Substitutions in a minibinder against a Bacillaceae head-tail connector protein

The target was the head-tail connector protein from Bacillaceae: MATAEELLPEVKEWLRVDGDDENKTILTLLYSAKSILKGSGVPEVTDTDDKELFEQYKLAIFLCVTHFHENRIPVVTGMTAANLPFSLQSIILQLKAGALPHEPRET

The starting minibinder was: MTRDEKLEFFLETLAYPLVRLDDYYERFKAEDPDLDKETFIRNARRDTIDTAEGLLRRLFPGAFKSPSEVRRAAIEALRELVAEERRREAAQ

Backbone model:
């Protein structure tokens, strides 16, 4: 599964946030990141998919959350991938195409 | 995946478009006809280095003594991965 609630502990470690004071805010950022990817045409990836694809999906989510959190950007309805840095937009395009940086591994 | 395996995979993911920037420019220009190519390439490289720097800081928080050391390591890692990807494509 890859719900915002399930990603919260990992993204908190990624952001290096201690305690629970920011949980609601971070959850909102997680929901917004998932919404941006979905609106861009990226299907949800879960832990039952290919592990590298799932890690790539999580990277895109976490980078998006990091961008909003570090820049203190208020999340608004209607934000799109077009406002994100190139590094994140390119990952979104890779996810849409199912492209990995190297040949698929045996599973 | 181990932390080292995650870092390598994430950096490869970031390096992948750097070998293909002309293709990415054409995609982005289709949505923004005024987009200057030189500006696009410069911004794409800077954004990618910034992101790689963040990855290094987050995955190996005690490994570096200064922000400039982290950035230099990110640039060096991306350069090697771009070179590797170019060799891989040339072999096709």

All structures and binding outcomes here were computed, and none was checked by experiment.

1. Changing the binder's phenylalanine 10 to tryptophan, arginine 27 to isoleucine and proline 61 to tyrosine was neutral for predicted binding. In the first helix, Trp10 kept the old ring's contacts with target Trp14 and Leu59, reached Phe62 and hydrogen-bonded to the Glu55 backbone. Ile27 sat closer against target Leu93, while loop residue 61 stayed against target Arg16. The starting design remained the running best.

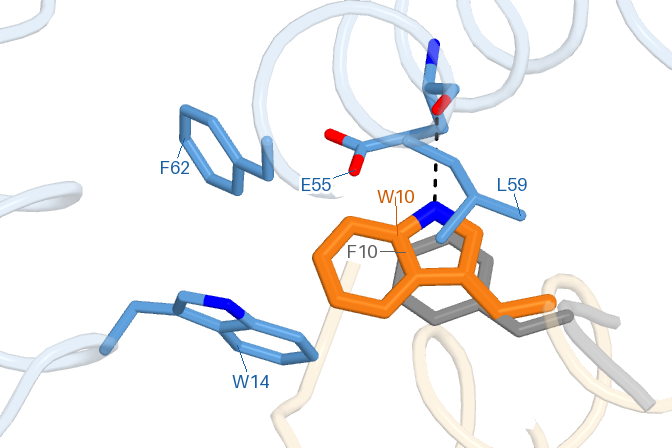
Phenylalanine 10 to tryptophan near target Trp14, Glu55, Leu59 and Phe62, with the old side chain gray, the new one orange and target residues blue. In every panel, a dashed line is a polar contact in that particular model; the text goes by what most predictions agree on, which may be fewer bonds.

2. Following proline 17 to valine and arginine 57 to glutamine, the complex showed impaired predicted binding. Val17, in the first helix, met target Phe86 and Ser90 as proline had, and the Gln57 backbone gained a hydrogen bond to target Arg16. Binder Thr13, Phe28 and Asp47 each lost some packing, suggesting a less favorable seating, and the candidate was dropped.

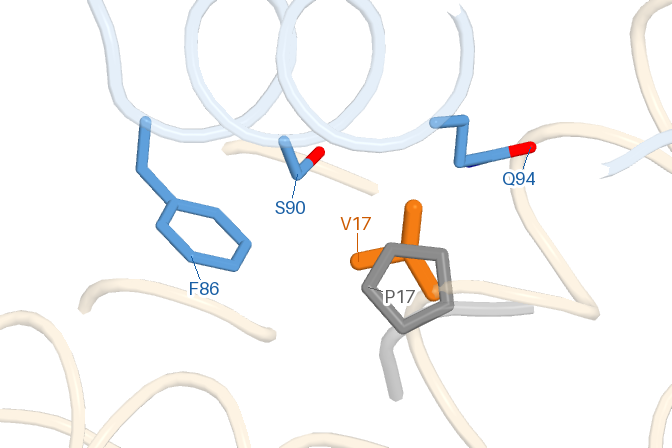
Proline 17 to valine beside target Phe86, Ser90 and Gln94.

3. Predicted affinity after leucine 14 to isoleucine and proline 17 to alanine stood level with that of the running best. Position 14 only grazed target Ile91 either way. The smaller Ala17 gave up target Ser90 but held Phe86, so proline's ring appeared dispensable. Neither substitution was kept.

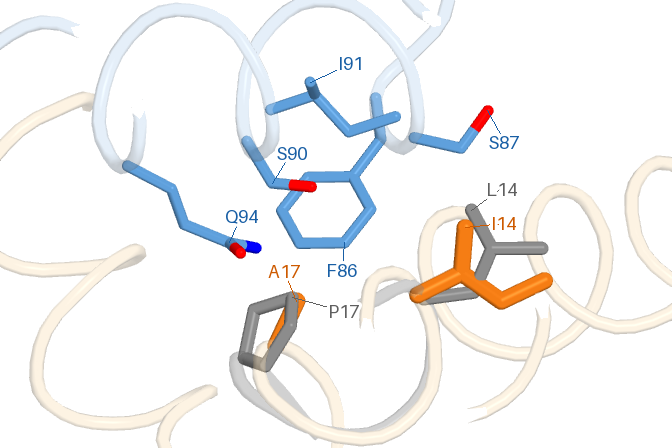
Proline 17 to alanine and leucine 14 to isoleucine, with target Phe86, Ser87, Ser90 and Ile91.

4. The next candidate took tyrosine 16 to histidine and arginine 58 to asparagine, with no change in predicted binding. His16 retained target Pro101 but lost Gln94. In the second helix, Asn58 still touched target Trp14, without arginine's hydrogen bond to that backbone or its salt bridge to Glu70. Those polar links were perhaps worth little because water competes for them. The running best stood.

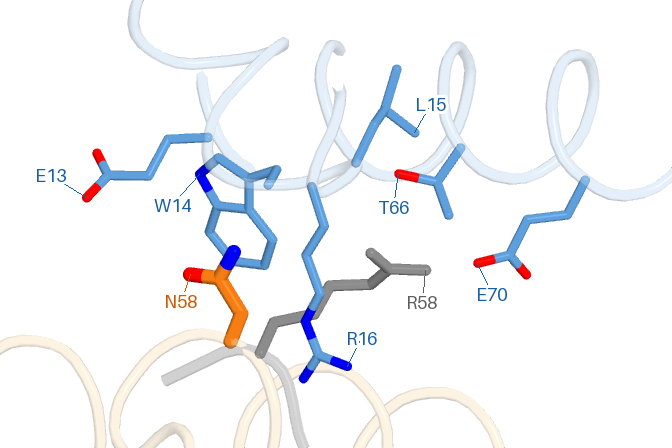
Arginine 58 to asparagine near target Trp14, Arg16 and Glu70.

5. Changing leucine 55 to tryptophan and arginine 88 to methionine hurt predicted binding. In the second helix, Trp55 added target Leu59 and Leu63 to leucine's contact with Trp14, and Met88 in the third helix reached target Arg105. However, binder Arg58 lost its hydrogen bond to the target's Trp14 backbone, and other packing loosened. The large indole may have crowded its neighbors, and the pair was discarded.

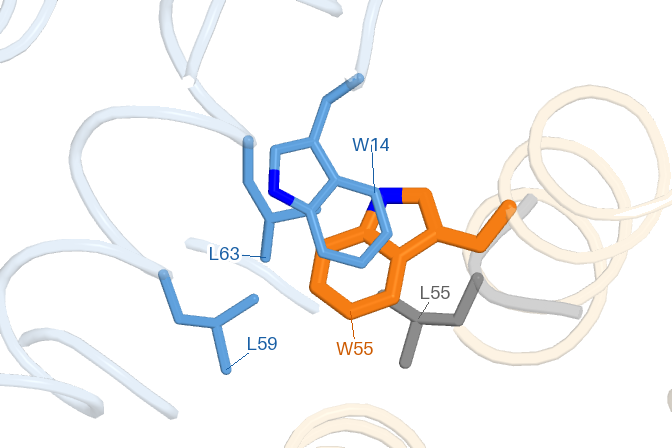
Leucine 55 to tryptophan against target Trp14, Leu59 and Leu63.

6. Following phenylalanine 9 to leucine and phenylalanine 10 to tyrosine, the complex showed improved predicted binding. Leu9 kept target Glu52, Glu55 and Gln56 but released Pro101. Tyr10 preserved the packing against target Trp14, Glu55 and Leu59 and added a hydrogen bond to Glu55, while binder Thr13 now hydrogen-bonded to target Gln56. A hydroxyl plausibly suited this junction of greasy and acidic surface, though the two substitutions were not separated. Both entered the running best.

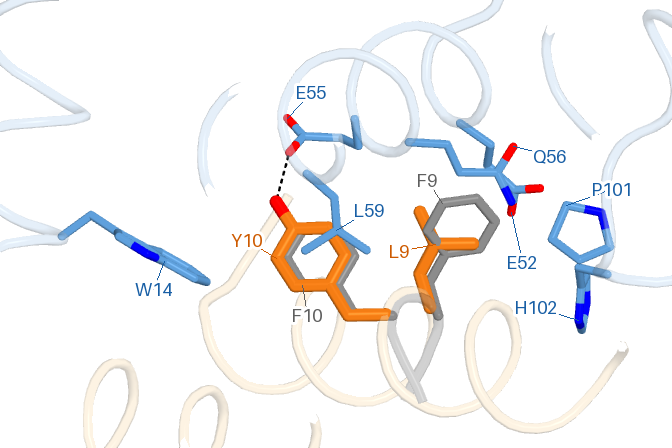
Phenylalanine 9 to leucine and phenylalanine 10 to tyrosine, with target Trp14, Glu52, Glu55, Gln56 and Leu59.

7. Predicted affinity after proline 17 to methionine and aspartate 47 to asparagine stood far below that of the running best. Met17 left target Phe86 and Gln94 for Ser87 and Ile91, and binder Thr13 lost its own contact with Ile91. In the second helix, Asn47 hydrogen-bonded to target Ser87 instead of the Phe86 backbone. The long methionine may have been too much for a tight space. Neither was retained.

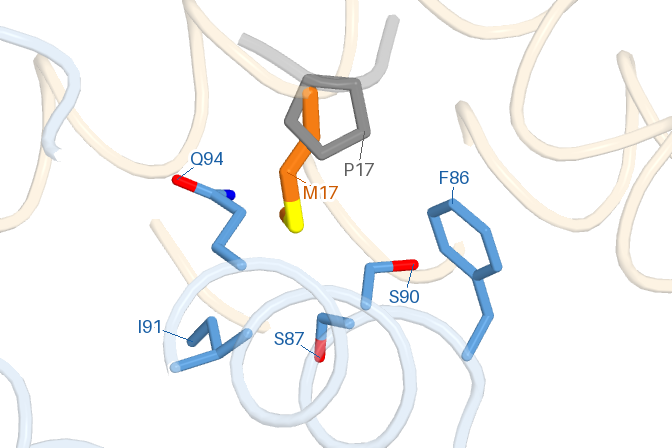
Proline 17 to methionine among target Phe86, Ser87, Ser90, Ile91 and Gln94.

8. Threonine 51 to tyrosine was combined with arginine 58 to asparagine, and the outcome for predicted binding was a steep decline. Tyr51, in the second helix, still touched target Leu63 and Ser87 but lacked threonine's hydrogen bond to Ser87. Asn58 again shed arginine's polar links. Since it had been tolerated in candidate 4, the bulky ring at 51 was the likelier cause. The candidate was set aside.

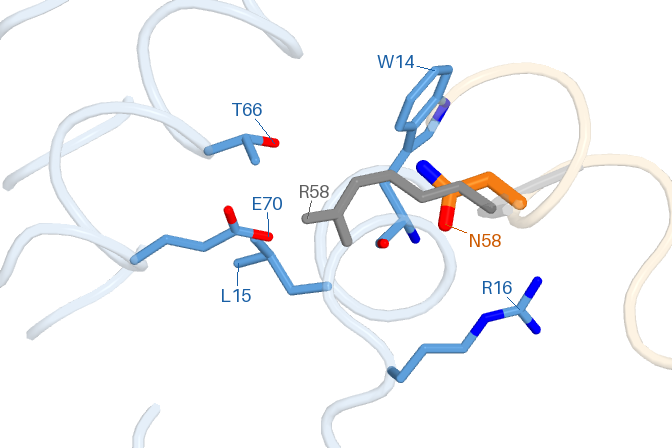
Arginine 58 to asparagine beside target Trp14, Leu15, Arg16 and Glu70.

9. Changing leucine 9 to arginine, threonine 13 to valine and aspartate 47 to asparagine weakened predicted binding. Arg9 hydrogen-bonded to target Gln56 and reached Leu100, but formed no salt bridge with the nearby glutamates. Val13 replaced threonine's hydrogen bond to target Gln56 with packing, and Asn47 gained bonds to target Ser87 while losing Pro85. These exchanges did not clearly explain the loss, and none was kept.

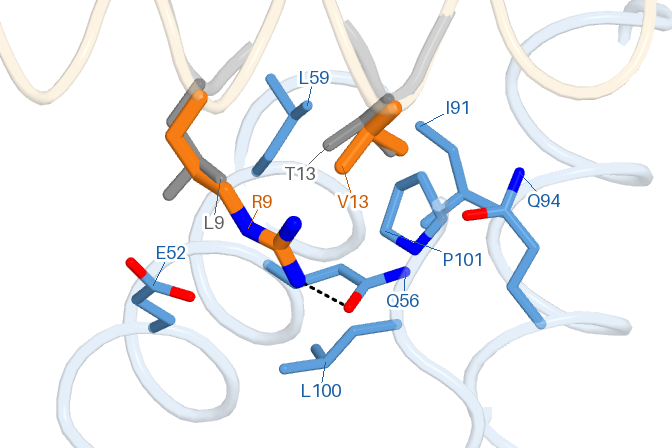
Leucine 9 to arginine and threonine 13 to valine, with target Glu52, Gln56, Ile91 and Leu100.

10. Following threonine 13 to methionine and leucine 55 to isoleucine, the modelled complex showed stronger binding. Met13 gave up the hydrogen bond to target Gln56, lay against Gln56 and Ile91, and bonded to Gln94 through its backbone. Ile55 moved from target Trp14 to Leu59. A flexible chain at 13 and a compact one at 55 may have fitted this largely nonpolar surface better, and both were carried forward.

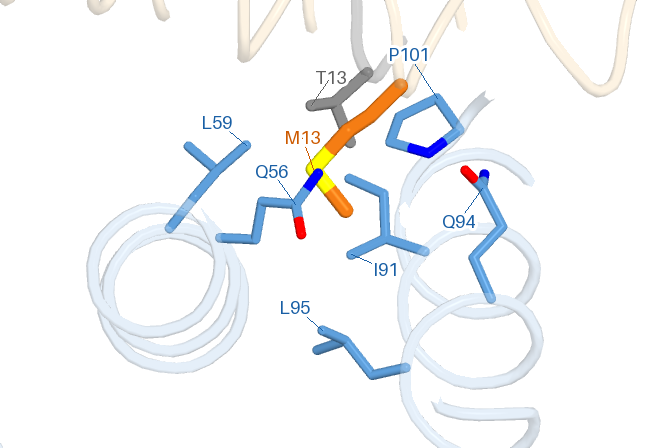
Threonine 13 to methionine among target Gln56, Ile91, Gln94 and Leu95.

11. Predicted affinity after leucine 14 to arginine and phenylalanine 40 to histidine fell far below that of the running best. Leu14 had rested against target Ile91, and Phe40 in the second helix against target Phe86. The candidate could not be placed reliably on the target, so its new contacts were unknown. Burying a charge beside Ile91 would be costly and was one possible cause. Both substitutions were dropped.

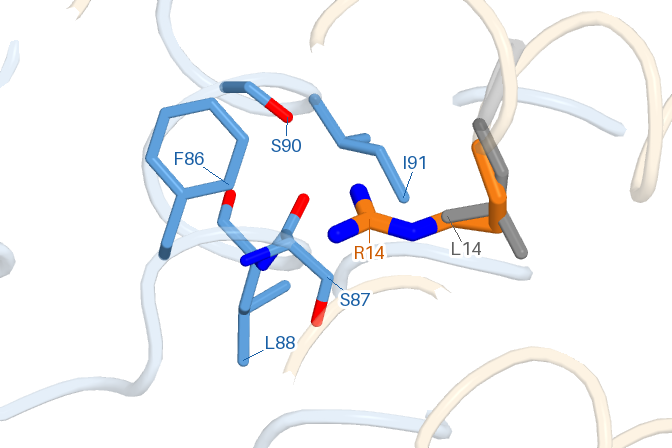
Leucine 14 to arginine, laid onto the earlier design's pose, near target Ser87, Leu88 and Ile91.

12. The binder next received glutamate 12 to proline, tyrosine 24 to leucine and arginine 88 to lysine, which left predicted binding about the same. Neither Pro12 nor Lys88 touched the target consistently. Leu24, in the first helix, lost target Ser90 and Leu93 but kept Phe86, hinting that covering this ring mattered more than tyrosine's extra reach. The running best was unchanged.

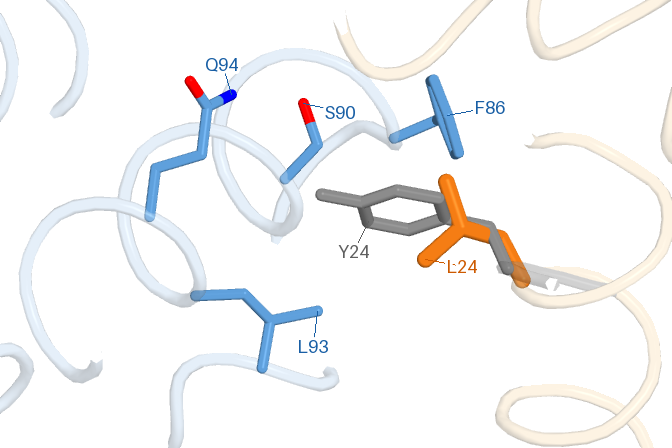
Tyrosine 24 to leucine near target Phe86, Ser90 and Leu93.

13. Changing aspartate 47 to asparagine, glutamate 84 to histidine and glutamate 85 to aspartate was neutral for predicted binding. Asn47 kept the hydrogen bond to the target's Phe86 backbone and traded packing for bonds to Ser87. The two third-helix replacements made no lasting target contact. This suggested that the losses in candidates 7 and 9 came mainly from their other substitutions. Nothing was carried forward.

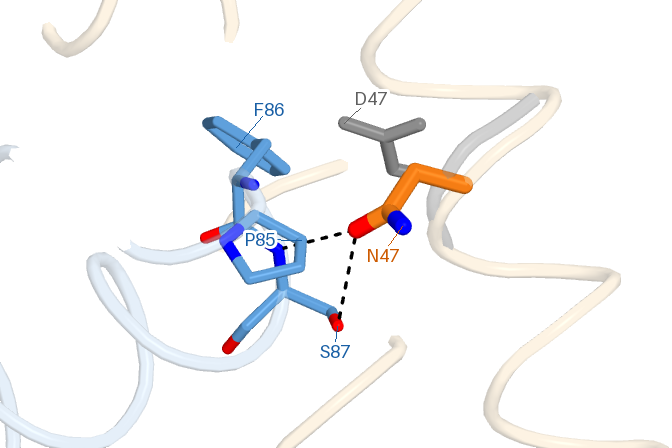
Aspartate 47 to asparagine beside target Pro85, Phe86 and Ser87.

14. Following glutamate 12 to leucine, phenylalanine 40 to histidine and alanine 44 to leucine, the complex showed unchanged predicted binding. Leu12 found target Leu100. His40 and Leu44 still met target Phe86, but binder Pro17, Leu21 and Tyr24 lost it, so coverage seemed merely redistributed. Tolerance of His40 here pointed toward Arg14 as the problem in candidate 11. The running best stayed.

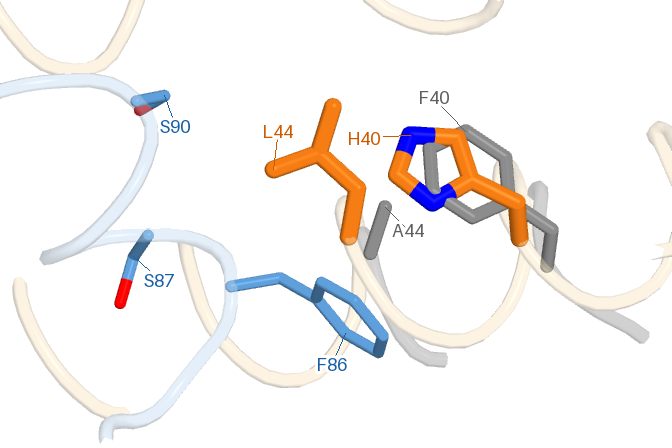
Alanine 44 to leucine and phenylalanine 40 to histidine, with target Phe86, Ser87 and Ser90.

15. Predicted affinity after leucine 9 to asparagine and arginine 88 to tyrosine matched that of the running best. Asn9 kept leucine's contacts with target Glu52 and Gln56 and added hydrogen bonds to both, while Tyr88 settled against target His102. The new bonds may only have repaid the cost of stripping water from an amide. The pair was not adopted.

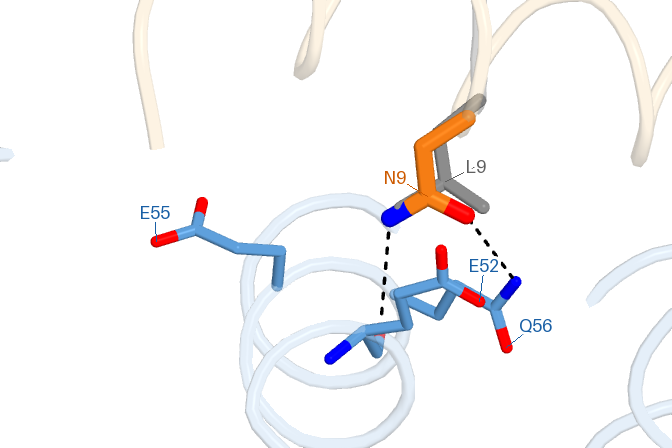
Leucine 9 to asparagine near target Glu52, Glu55 and Gln56.

16. Proline 17 to alanine, aspartate 34 to serine and glutamate 80 to alanine were made together, and the outcome for predicted binding was an improvement. Ala17 again kept target Phe86 and released Ser90, and binder Met13 gained packing against target Gln94. Positions 34, in a loop, and 80, in the third helix, had no stable target contact before or after. Alanine favors helices, but it had brought no gain in candidate 3, so the cause remained uncertain. All three joined the running best.

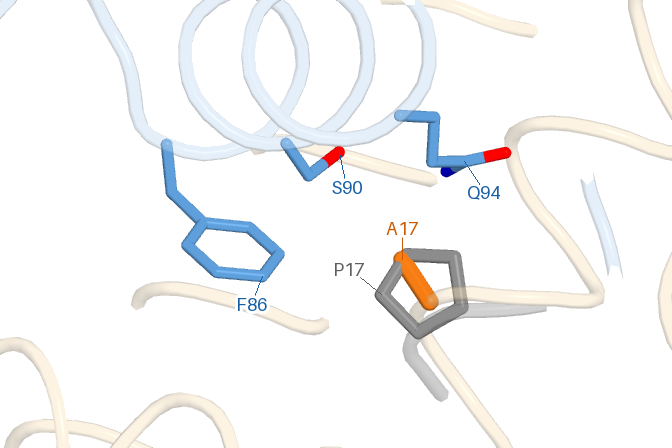
Proline 17 to alanine beside target Phe86, Ser90 and Gln94.

17. Changing tyrosine 10 to phenylalanine and arginine 27 to valine badly hurt predicted binding. Phe10 could not hydrogen-bond to target Glu55, and shifted from Trp14 and Glu55 toward Leu63 and Ile91. Val27 only brushed target Leu93, where arginine had rested, and binder Leu9, Thr51 and Ile55 lost contacts. Together with candidate 6, this suggested that the hydroxyl helped position the ring, although Val27 could have contributed. The candidate was dropped.

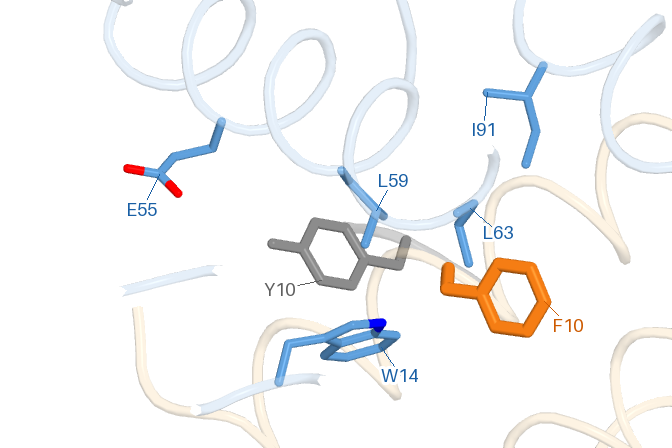
Tyrosine 10 to phenylalanine among target Trp14, Glu55, Leu59, Leu63 and Ile91.

The best design overall was candidate 16, which also carried the substitutions from candidates 6 and 10. Its interface was modelled with confidence, and its predicted binding was far better than the starting design's.

Its sequence was: MTRDEKLELYLEMLAYALVRLDDYYERFKAEDPSLDKETFIRNARRDTIDTAEGILRRLFPGAFKSPSEVRRAAIEALRALVAEERRREAAQ

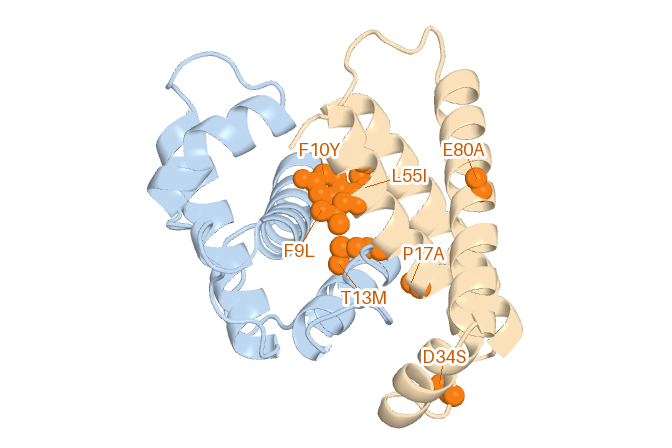
The final complex, with the target pale blue, the binder pale orange and side chains that differ from the start as orange spheres.

The predictions favored a binder whose first two helices covered two target patches. Around target Trp14, Glu55, Leu59 and Leu63, they favored tyrosine at binder position 10, offering both a ring and a hydrogen bond, with compact Ile55 and Thr51 alongside. Around target Phe86 and Ile91, they favored flexible, nonpolar Met13, an aliphatic residue at 14 and a small one at 17, with binder Leu21, Tyr24, Phe28, Phe40 and Ala44 enclosing Phe86. Position 47 accepted aspartate or asparagine as a partner for the target backbone, position 9 accepted leucine or asparagine, and the third helix appeared to matter little.

Since substitutions always came in groups, the warnings were inferences. The predictions disfavored large rings at binder positions 51 and 55, valine or methionine at 17, arginine at 14 and loss of the hydroxyl at 10. Added contacts alone often brought no predicted gain, particularly when neighboring residues lost theirs.